# An antibody Fv against a bacterial DUF5678 domain-containing protein

Target, the DUF5678 domain-containing protein: MYKTKFSNDEYFRKNFTELVNKYGGLWIAIAGGKKVMVGPKHMLSEMFKKARKKFPGDTPLISPIPKKEEIQCIL

Starting antibody: VH: QVQLVQSGAEVKKPGASVKVSCKASGYSSATNPLNWVRQAPGQGLEWMGWIITVVGYPNYAQKVQGRVTMTADTSTSTAYMDLRSLRSDDTAVYYCARLGWIYDGDELYLRDVWGQGTTVTVSS VL: DIVMTQTPLSLSVTPGQPASISCKSSQSPVSEHGELDFYWYLQKPGQPPQLLIYEVSIRASGVPDRFSGSGSGTDFTLKISRVEAEDVGIYYCMQIYNTRWTFGQGTKVEIK

Predicted structure:
């Protein structure tokens, strides 16, 4: 049960540099340990619903993806 | 129900450091960055920065950059704000805050959560 | 830097009367993706701030309908149709730009 939370966190952590490079300034929905959708903030409701539909037993991770110029530590 | 609980009041001398903790409890699967905001006595709110707790990556306000470190321990759901080289104008109430989206069955709602505040007094 | 200027800085209101607070921003809160990242907060005495309005005009959960937000461009307004004793405190406008928060200087609302 609790493994999907670690799986979503682990996906985000492992892929963070790539996500910043490709999608900085957008938001991500992660469920089932996978990227479900990336989009602007006004699409968060749709993104969350899509993640819940694809992985109904999972609570999605929703997070902004910072722009590369907003990162103040070494990636 | 999501709650942010902060560490207790601190009294410090100029040049010292302070580390404020912020523990999250309850529901928090959908997350925005955790923000830190301070308020000097009789003054307005001043944003200090944020941390994306799941990845441990911070972004600092220019005014405090170089003196602040924000960290998170996901195993204890606790974030920390460490402010170094304290000056008298760092005297303030320090808040952690999260403006986050929560899922309520069929809908996603925007919800803000603020810690109770931590008073830090810097005096000689 | 973004500067948000609130007018007035202080209001003294007879209970049951309306109040209006203006916030002018040096920069539009509309993001490059069309997002409206403009907010109103209330800080009651001895409490942390609490969200009243998001996306310029949407009331947060549990906020009474006597609070309304409006505005466009760089000019925004919070209205309280009938001020009650529980509405005293300091009101802040806030905008988020590139994840950074900027607050107005605050408007203190008191009962006469």
């Amino acid at each position: 049960m609790y493994k999907t939370k670690f799986s979503n966190d682990e996906y985000f952590r492992k892929n963070f540099t790539e996500l910043v490079n490709k999608y900085g300034g957008l938001w991500i929905a992660i469920a089932g340990g996978k990227k479900v959708m990336v989009g602007p903030k006004h699409m968060l409701s749709e993104m969350f619903k899509k993640a819940r539909k694809k992985f109904p037993g999972d609570t999605p991770l929703i997070s902004p993806i910072p722009k590369k110029e907003e990162i103040q530590c070494i990636l | 129900q999501v709650q942010l609980v902060q560490s207790g009041a601190e009294v410090k001398k100029p040049g010292a450091s302070v580390k404020v903790s912020c523990k999250a409890s309850g529901y928090s699967s959908a997350t925005n960055p955790l923000n830190w905001v301070r308020q000097a006595p009789g003054q307005g709110l001043e944003w200090m920065g944020w941390i994306i707790t799941v990845v441990g990556y911070p972004n600092y306000a220019q005014k405090v950059q170089g003196r602040v470190t924000m960290t998170a321990d996901t195993s204890t759901s606790t974030a920390y704000m460490d402010l170094r080289s304290l000056r008298s104008d760092d005297t303030a109430v320090y808040y952690c805050a999260r403006l986050g989206w929560i899922y309520d069955g069929d809908e996603l709602y925007l919800r803000d959560v603020w810690g109770q505040g931590t008073t830090v007094t810097v005096s000689s | 830097d973004i500067v948000m200027t609130q007018t007035p800085l202080s209001l003294s209101v007879t209970p049951g009367q309306p109040a209006s607070i203006s916030c002018k921003s040096s920069q539009s809160p509309v993001s490059e993706h069309g997002e409206l990242d403009f907010y109103w907060y209330l800080q009651k005495p001895g409490q942390p701030p609490q969200l009243l309005i998001y996306e310029v005009s949407i009331r947060a959960s549990g906020v009474p309908d006597r609070f309304s937000g409006s505005g466009s461009g760089t000019d925004f307004t919070l209205k309280i149709s009938r001020v009650e004793a529980e509405d005293v405190g300091i009101y802040y406008c806030m905008q988020i730009y590139n994840t950074r928060w900027t607050f107005g200087q605050g408007t203190k609302v008191e009962i006469k």

## The site

Residues are numbered sequentially along each chain, not by an antibody scheme. Antibody residues are marked heavy or light, and all others belong to the target.

In the starting design, heavy CDR-H1 lies along the target strand at I62 and P64. CDR-H2 covers the helical residues F12, R13 and F16, while CDR-H3 meets another hydrophobic patch at L44 and F48. Light CDR-L1 sits over P40 and offers acidic side chains to K41 and K67.

Binding has not been measured, and every structure and outcome here is a computed prediction. Each mutant is made from, and compared with, the working design, meaning the best one so far.

## The lysine-bearing loops and the hydrophobic patches

What does light E35→T do in CDR-L1?

Result: The mutant is predicted to bind more weakly and is set aside. The glutamate lies against target P40, K41 and H42 and hydrogen-bonds to the K41 backbone. Threonine is shorter and uncharged, so it probably cannot reach that bond, though the mutant's placement is too uncertain to tell.

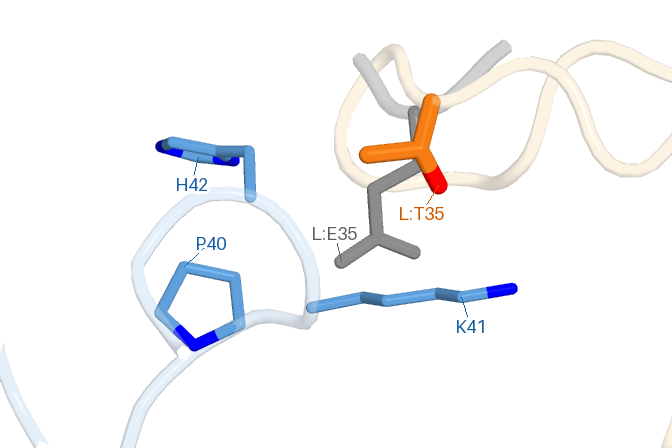
Light E35→T beside target P40, K41 and H42, with the old side chain gray, the new one orange and target residues blue. Dashes in these pictures mark polar contacts in a single prediction; only those that persist from model to model count as bonds in the text.

How do heavy V55→F and heavy L108→Y fare together?

Result: Predicted affinity decreases sharply, and neither mutation is kept. Heavy V55 nestles against target F12, R13 and F16, and heavy L108 against L44, S45 and F48. Aromatic rings may be too bulky for spaces that suit these aliphatic side chains. The mutant has no reliable bound arrangement, and either change could be responsible.

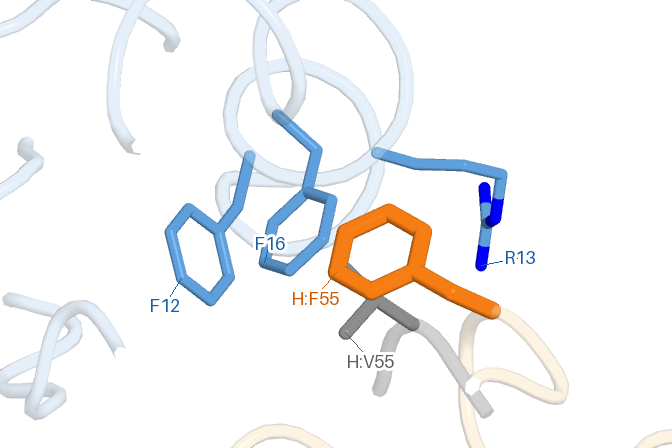
Heavy V55→F with target F12, R13 and F16.

What follows from heavy T31→K in CDR-H1?

Result: Predicted affinity is about the same, so threonine stays. Either residue forms a main-chain hydrogen bond with the backbone of target I62, which needs no particular side chain. Lysine adds contact with L61, and light N98 comes against K67, without evident benefit.

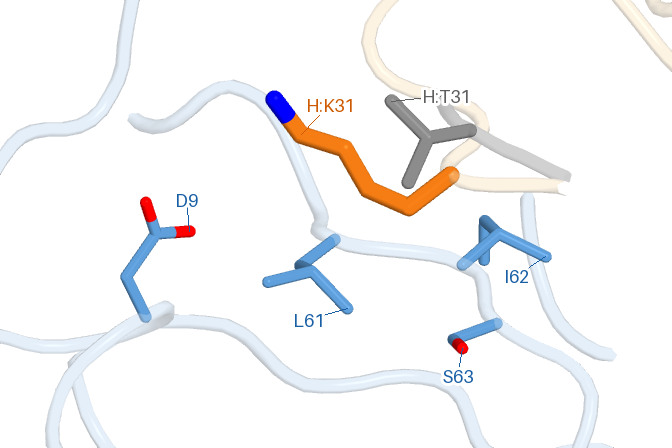
Heavy T31→K near target D9, L61, I62 and S63.

What is the effect of heavy L108→R combined with light D37→A?

Result: The mutant is expected to be a much weaker binder and is dropped. Arginine puts a charge where leucine meets the hydrophobic target residues L44 and F48, while alanine cannot make the aspartate's salt bridge to K41. Both are plausible costs, but they cannot be separated, and the new contacts are uncertain.

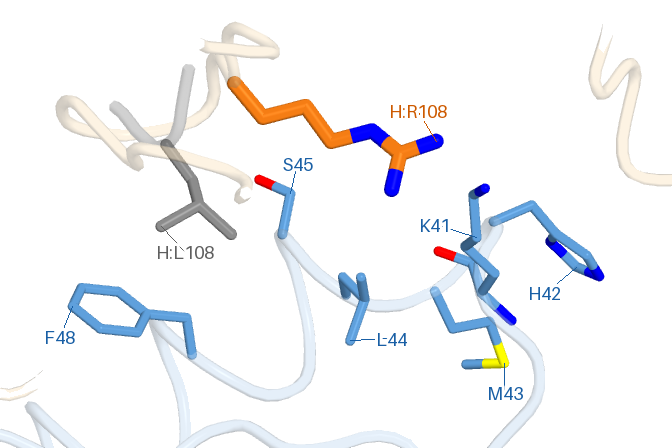
Heavy L108→R, laid onto the earlier design's pose, near target K41, L44, S45 and F48.

How does the interface respond to heavy I52→E in CDR-H2?

Result: The modelled interface deteriorates greatly, and isoleucine is retained. It rests against target F16 and P66, both nonpolar. The mutant cannot be placed with confidence, but a carboxylate here would probably have to shed water with no partner to compensate.

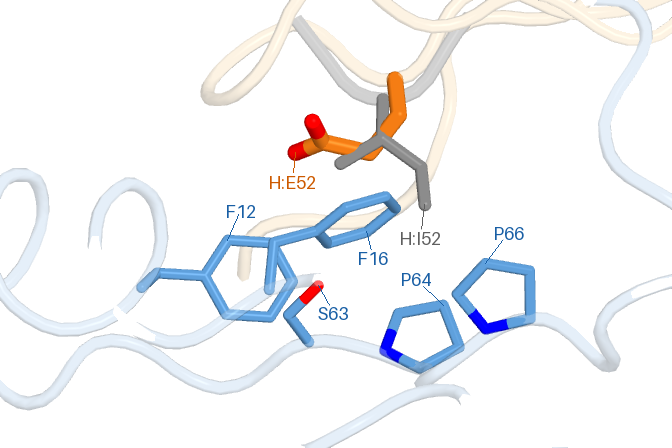
Heavy I52→E among target F12, F16, P64 and P66.

What happens with heavy S29→L and heavy T31→I together?

Result: The predicted effect is negative, and the pair is discarded. Heavy S29 only grazes target T59, P60 and L61, while heavy T31 bonds to I62 through the backbone. Bulkier nonpolar side chains might shift the loop off this strand. With no dependable structure for the mutant, neither change can be singled out.

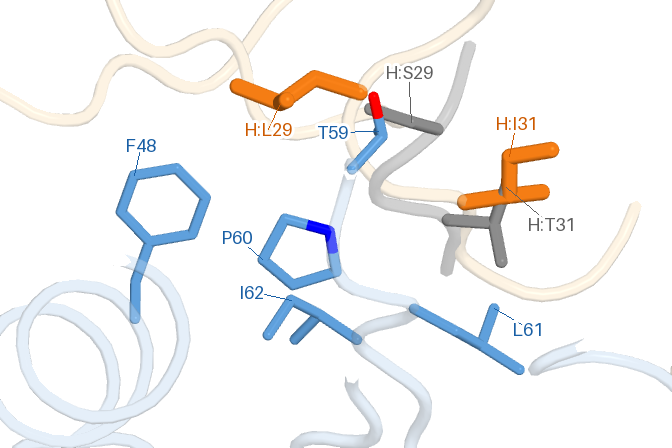
Heavy T31→I and S29→L beside target F48 and T59 through I62.

## The CDR3 loops and the flank of CDR-H2

What does heavy I102→Y do in CDR-H3?

Result: The mutant is predicted to bind more tightly and becomes the working design. Neither side chain makes lasting contact with the target, although elsewhere heavy Y27 gains contact with target T59. An indirect effect on loop shape is possible, but the contacts do not explain the gain.

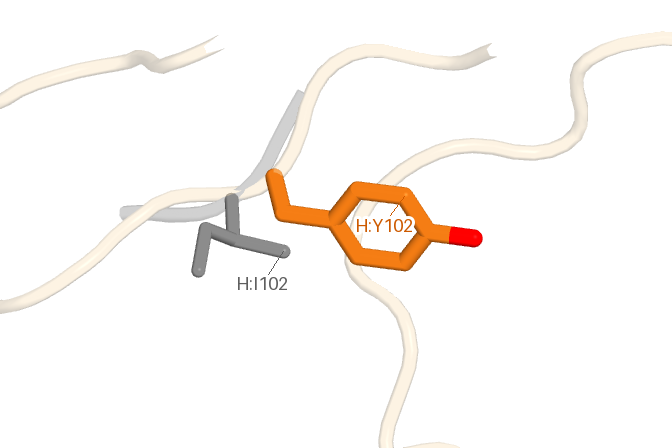
Heavy I102→Y, with no target residue close enough to draw.

What follows from heavy P58→T in CDR-H2?

Result: Predicted affinity increases greatly, and the mutation is carried forward. Proline leans on target I74, whereas threonine pairs its backbone with that of Q72. Proline has no amide hydrogen and restricts the main chain, so replacing it probably lets this segment bond along the target strand.

Other contacts shift too. Heavy T31 gains contact with target F12 and a backbone hydrogen bond to S63, and heavy V54 trades its backbone bond to R13 for packing against it. Heavy Y27 leaves T59, and heavy V55 leaves F12.

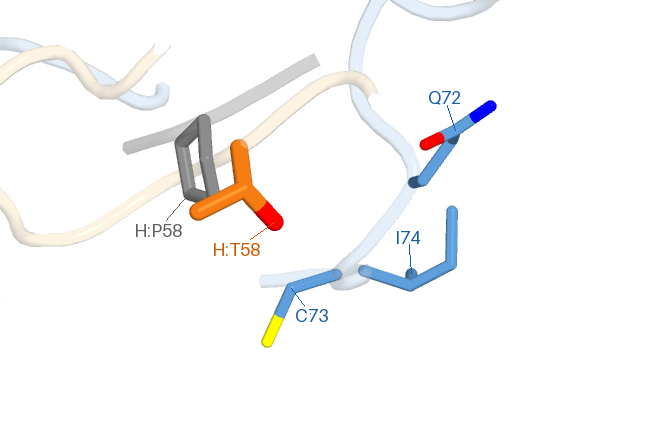
Heavy P58→T alongside target Q72, C73 and I74.

How do heavy Y57→A and light N98→R fare together?

Result: The modelled interface improves, and both mutations join the working design. Tyrosine touches target F16, I71, C73 and L75, while alanine keeps only F16. Yet neighboring heavy T58 gains hydrogen bonds to the C73 backbone, and heavy W50 now meets E70. In CDR-L3, arginine only brushes E70, where asparagine sits against it. Removing the ring may let the backbones draw closer, though this mutant alone cannot assign the credit.

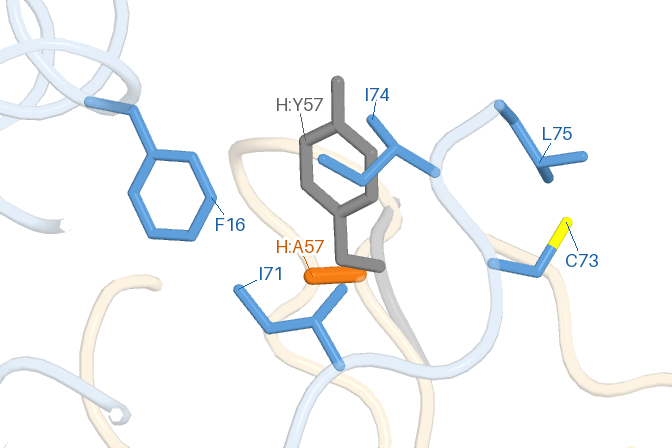
Heavy Y57→A with target F16, I71, C73, I74 and L75.

What is the effect of heavy V54→L with light H33→Y?

Result: The predicted effect is neutral, and neither is adopted. Leucine keeps the valine's contacts with target F12 and R13 and also reaches D9. Tyrosine covers L26 and P40 just as histidine does. Each replacement seems to do much the same job as the original.

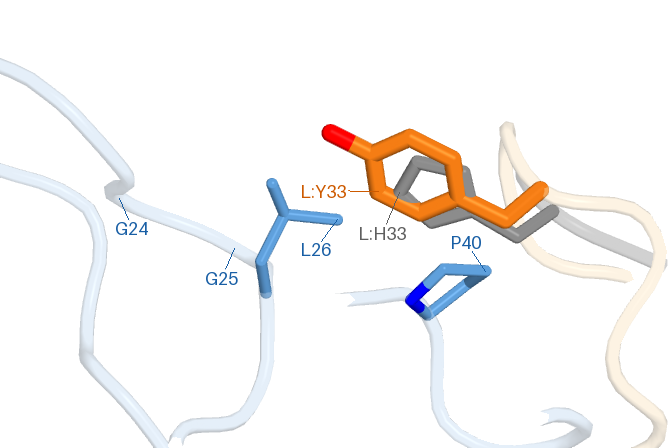
Light H33→Y near target G24, G25, L26 and P40.

What happens with heavy T58→N?

Result: The mutant is predicted to bind about as tightly, so threonine remains. Asparagine preserves the backbone pairing with target Q72 and C73 but lacks the threonine's side-chain bond to C73. This suggests that the main chain matters most here, in keeping with the gain on replacing proline.

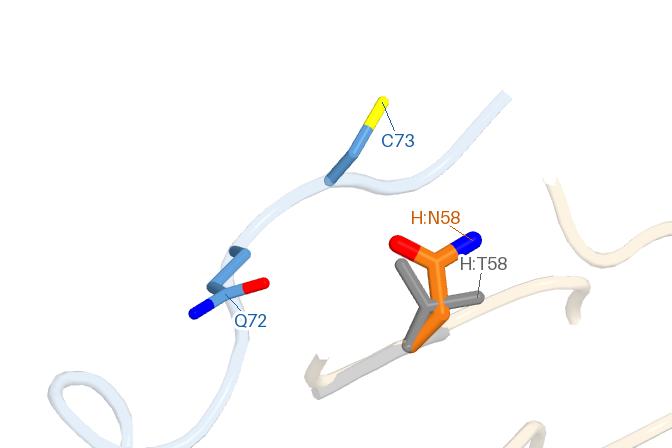
Heavy T58→N beside target Q72 and C73.

What does the charge reversal light R98→E do?

Result: Predicted affinity hardly changes, and arginine stays. Glutamate rests against target E70 despite their like charges, where arginine only skims it, and heavy G56 gains a backbone bond with L75. Charge seems to matter little here, which hints that heavy Y57→A supplies the benefit of the earlier pair.

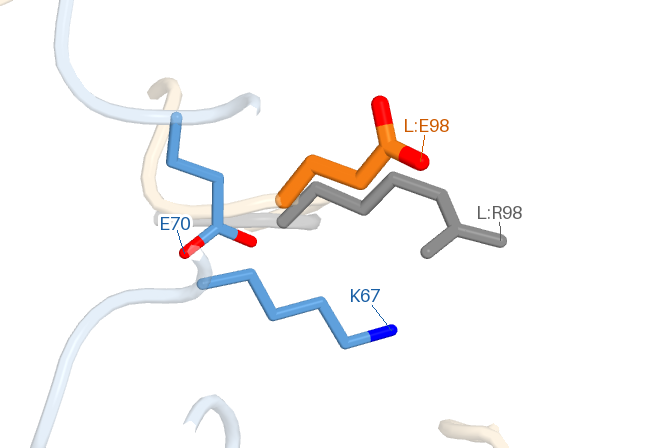
Light R98→E near target K67 and E70.

How does the interface respond to heavy A57→I?

Result: The mutant is expected to be a weaker binder, so alanine is kept. Isoleucine touches target I71 as well as F16, but heavy T58 loses its hydrogen bonds to C73 and heavy W50 loses E70. These same contacts appear when tyrosine gives way to alanine. Both larger residues therefore seem to hold the neighboring backbone away from the target strand.

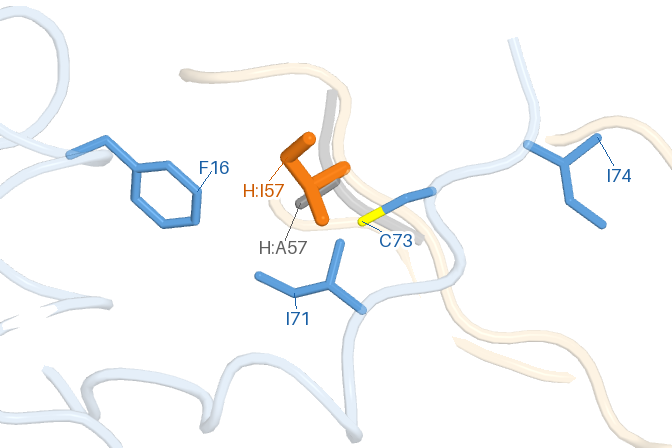
Heavy A57→I with target F16, I71, C73 and I74.

## CDR-H3 at the helix and CDR-H1 at the strand

What follows from heavy D106→S?

Result: The modelled interface is about as good as before, and the working design stands. Aspartate makes only glancing contact with target K49, and serine has no persistent partner. Opposite charges that meet so loosely probably contribute little.

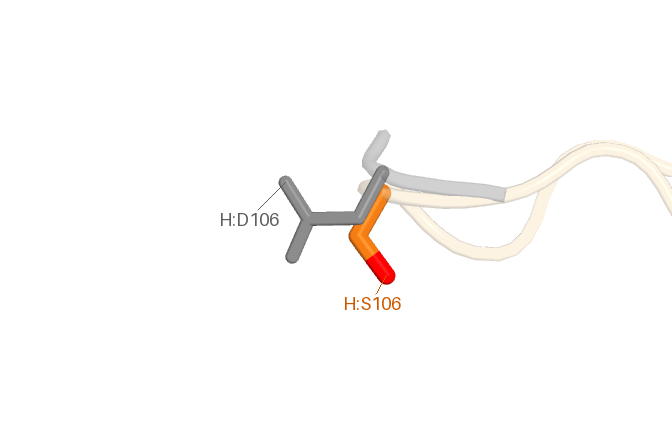
Heavy D106→S, with no target residue near enough to be shown.

How does heavy L108→I fare?

Result: Predicted affinity holds roughly level, and leucine is retained. Leucine contacts target L44 and F48, while isoleucine contacts L44 and S45. The patch appears to accept an aliphatic residue of similar size. Tyrosine and arginine here each belong to a mutant with far lower predicted affinity, but neither is tested alone.

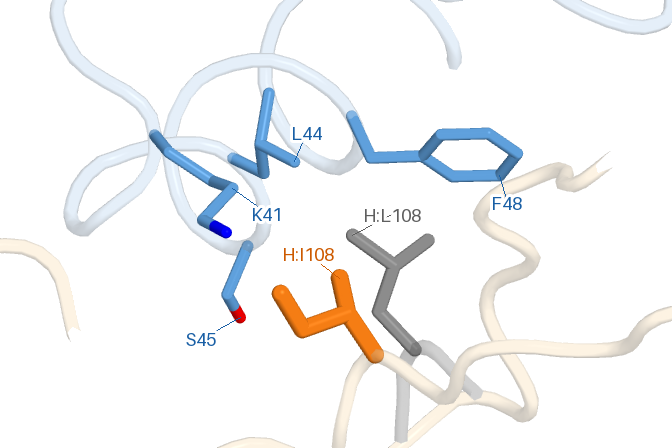
Heavy L108→I among target K41, L44, S45 and F48.

What is the effect of heavy S29→N?

Result: The mutant is expected to be a comparable binder and is not taken forward. Serine lightly touches target L61, whereas asparagine hydrogen-bonds to the I62 backbone. The new bond may do little more than replace one made with water.

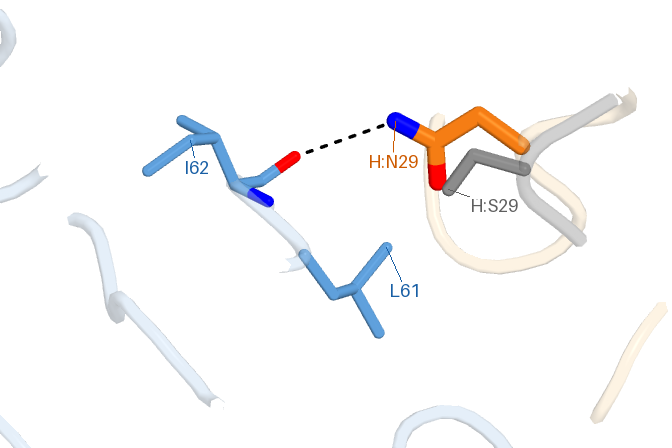
Heavy S29→N beside target L61 and I62.

What does heavy P33→G do?

Result: Predicted affinity decreases, and proline stays. Its ring lies against target P64, while glycine makes no stable contact. Heavy N32 also loses its hydrogen bond to the I62 backbone, and a new contact between heavy V54 and D9 does not make up the difference. This proline probably both supplies nonpolar surface and holds the loop in shape.

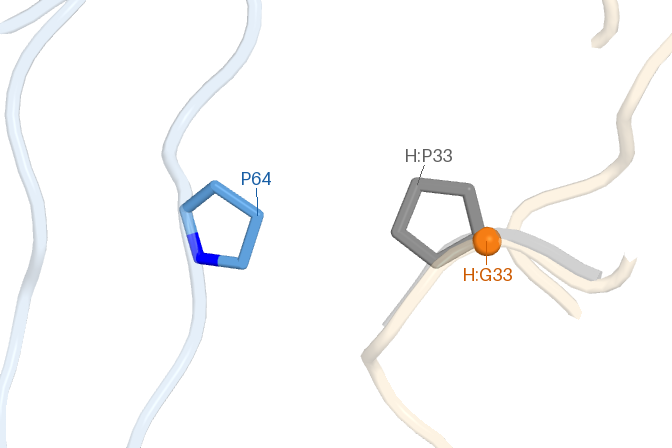
Heavy P33→G next to target P64.

## The whole interface

The best design carries heavy Y57→A, P58→T and I102→Y together with light N98→R. It is predicted to bind much more tightly than the starting antibody, and its interface is modelled with confidence.

Final antibody: VH: QVQLVQSGAEVKKPGASVKVSCKASGYSSATNPLNWVRQAPGQGLEWMGWIITVVGATNYAQKVQGRVTMTADTSTSTAYMDLRSLRSDDTAVYYCARLGWYYDGDELYLRDVWGQGTTVTVSS VL: DIVMTQTPLSLSVTPGQPASISCKSSQSPVSEHGELDFYWYLQKPGQPPQLLIYEVSIRASGVPDRFSGSGSGTDFTLKISRVEAEDVGIYYCMQIYRTRWTFGQGTKVEIK

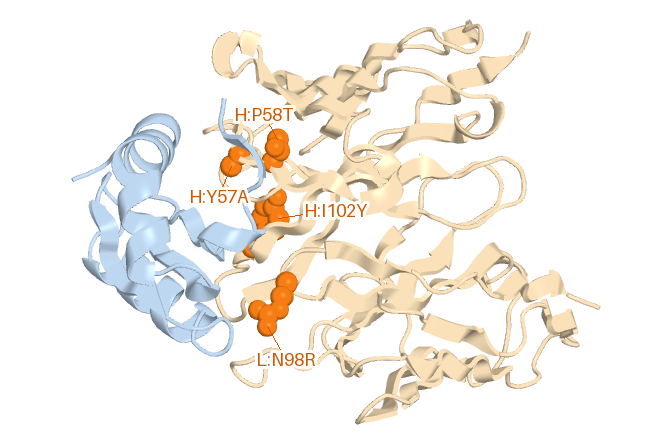
The whole final complex, with the target pale blue, the antibody pale orange and side chains that differ from the start as orange spheres.

The predictions favor a CDR-H2 that can pair its backbone with target Q72 and C73. That means threonine or asparagine rather than proline at heavy 58, and apparently a small residue such as alanine at heavy 57, even though larger ones touch more of the target. In CDR-H1, by contrast, proline is preferred to glycine at heavy 33, against target P64.

On the hydrophobic patches, the predictions favor medium-sized aliphatic side chains: heavy I52, V54 and V55 around target F12 and F16, and leucine or isoleucine at heavy 108 against L44. Aromatic heavy W101 and Y103 add cover over L44 and F48, and tyrosine is preferred at heavy 102 for reasons the contacts leave open. Acidic light E32 meets target K67, while light E35 and D37 engage K41.

The predictions argue against a negative charge at heavy 52 and against shortening light E35 to threonine. On the weaker evidence of paired mutations, they also discourage aromatic rings at heavy 55 and 108, arginine at heavy 108, loss of light D37, and bulky nonpolar residues at heavy 29 and 31. Altering the charge at heavy 106 or light 98 makes little predicted difference.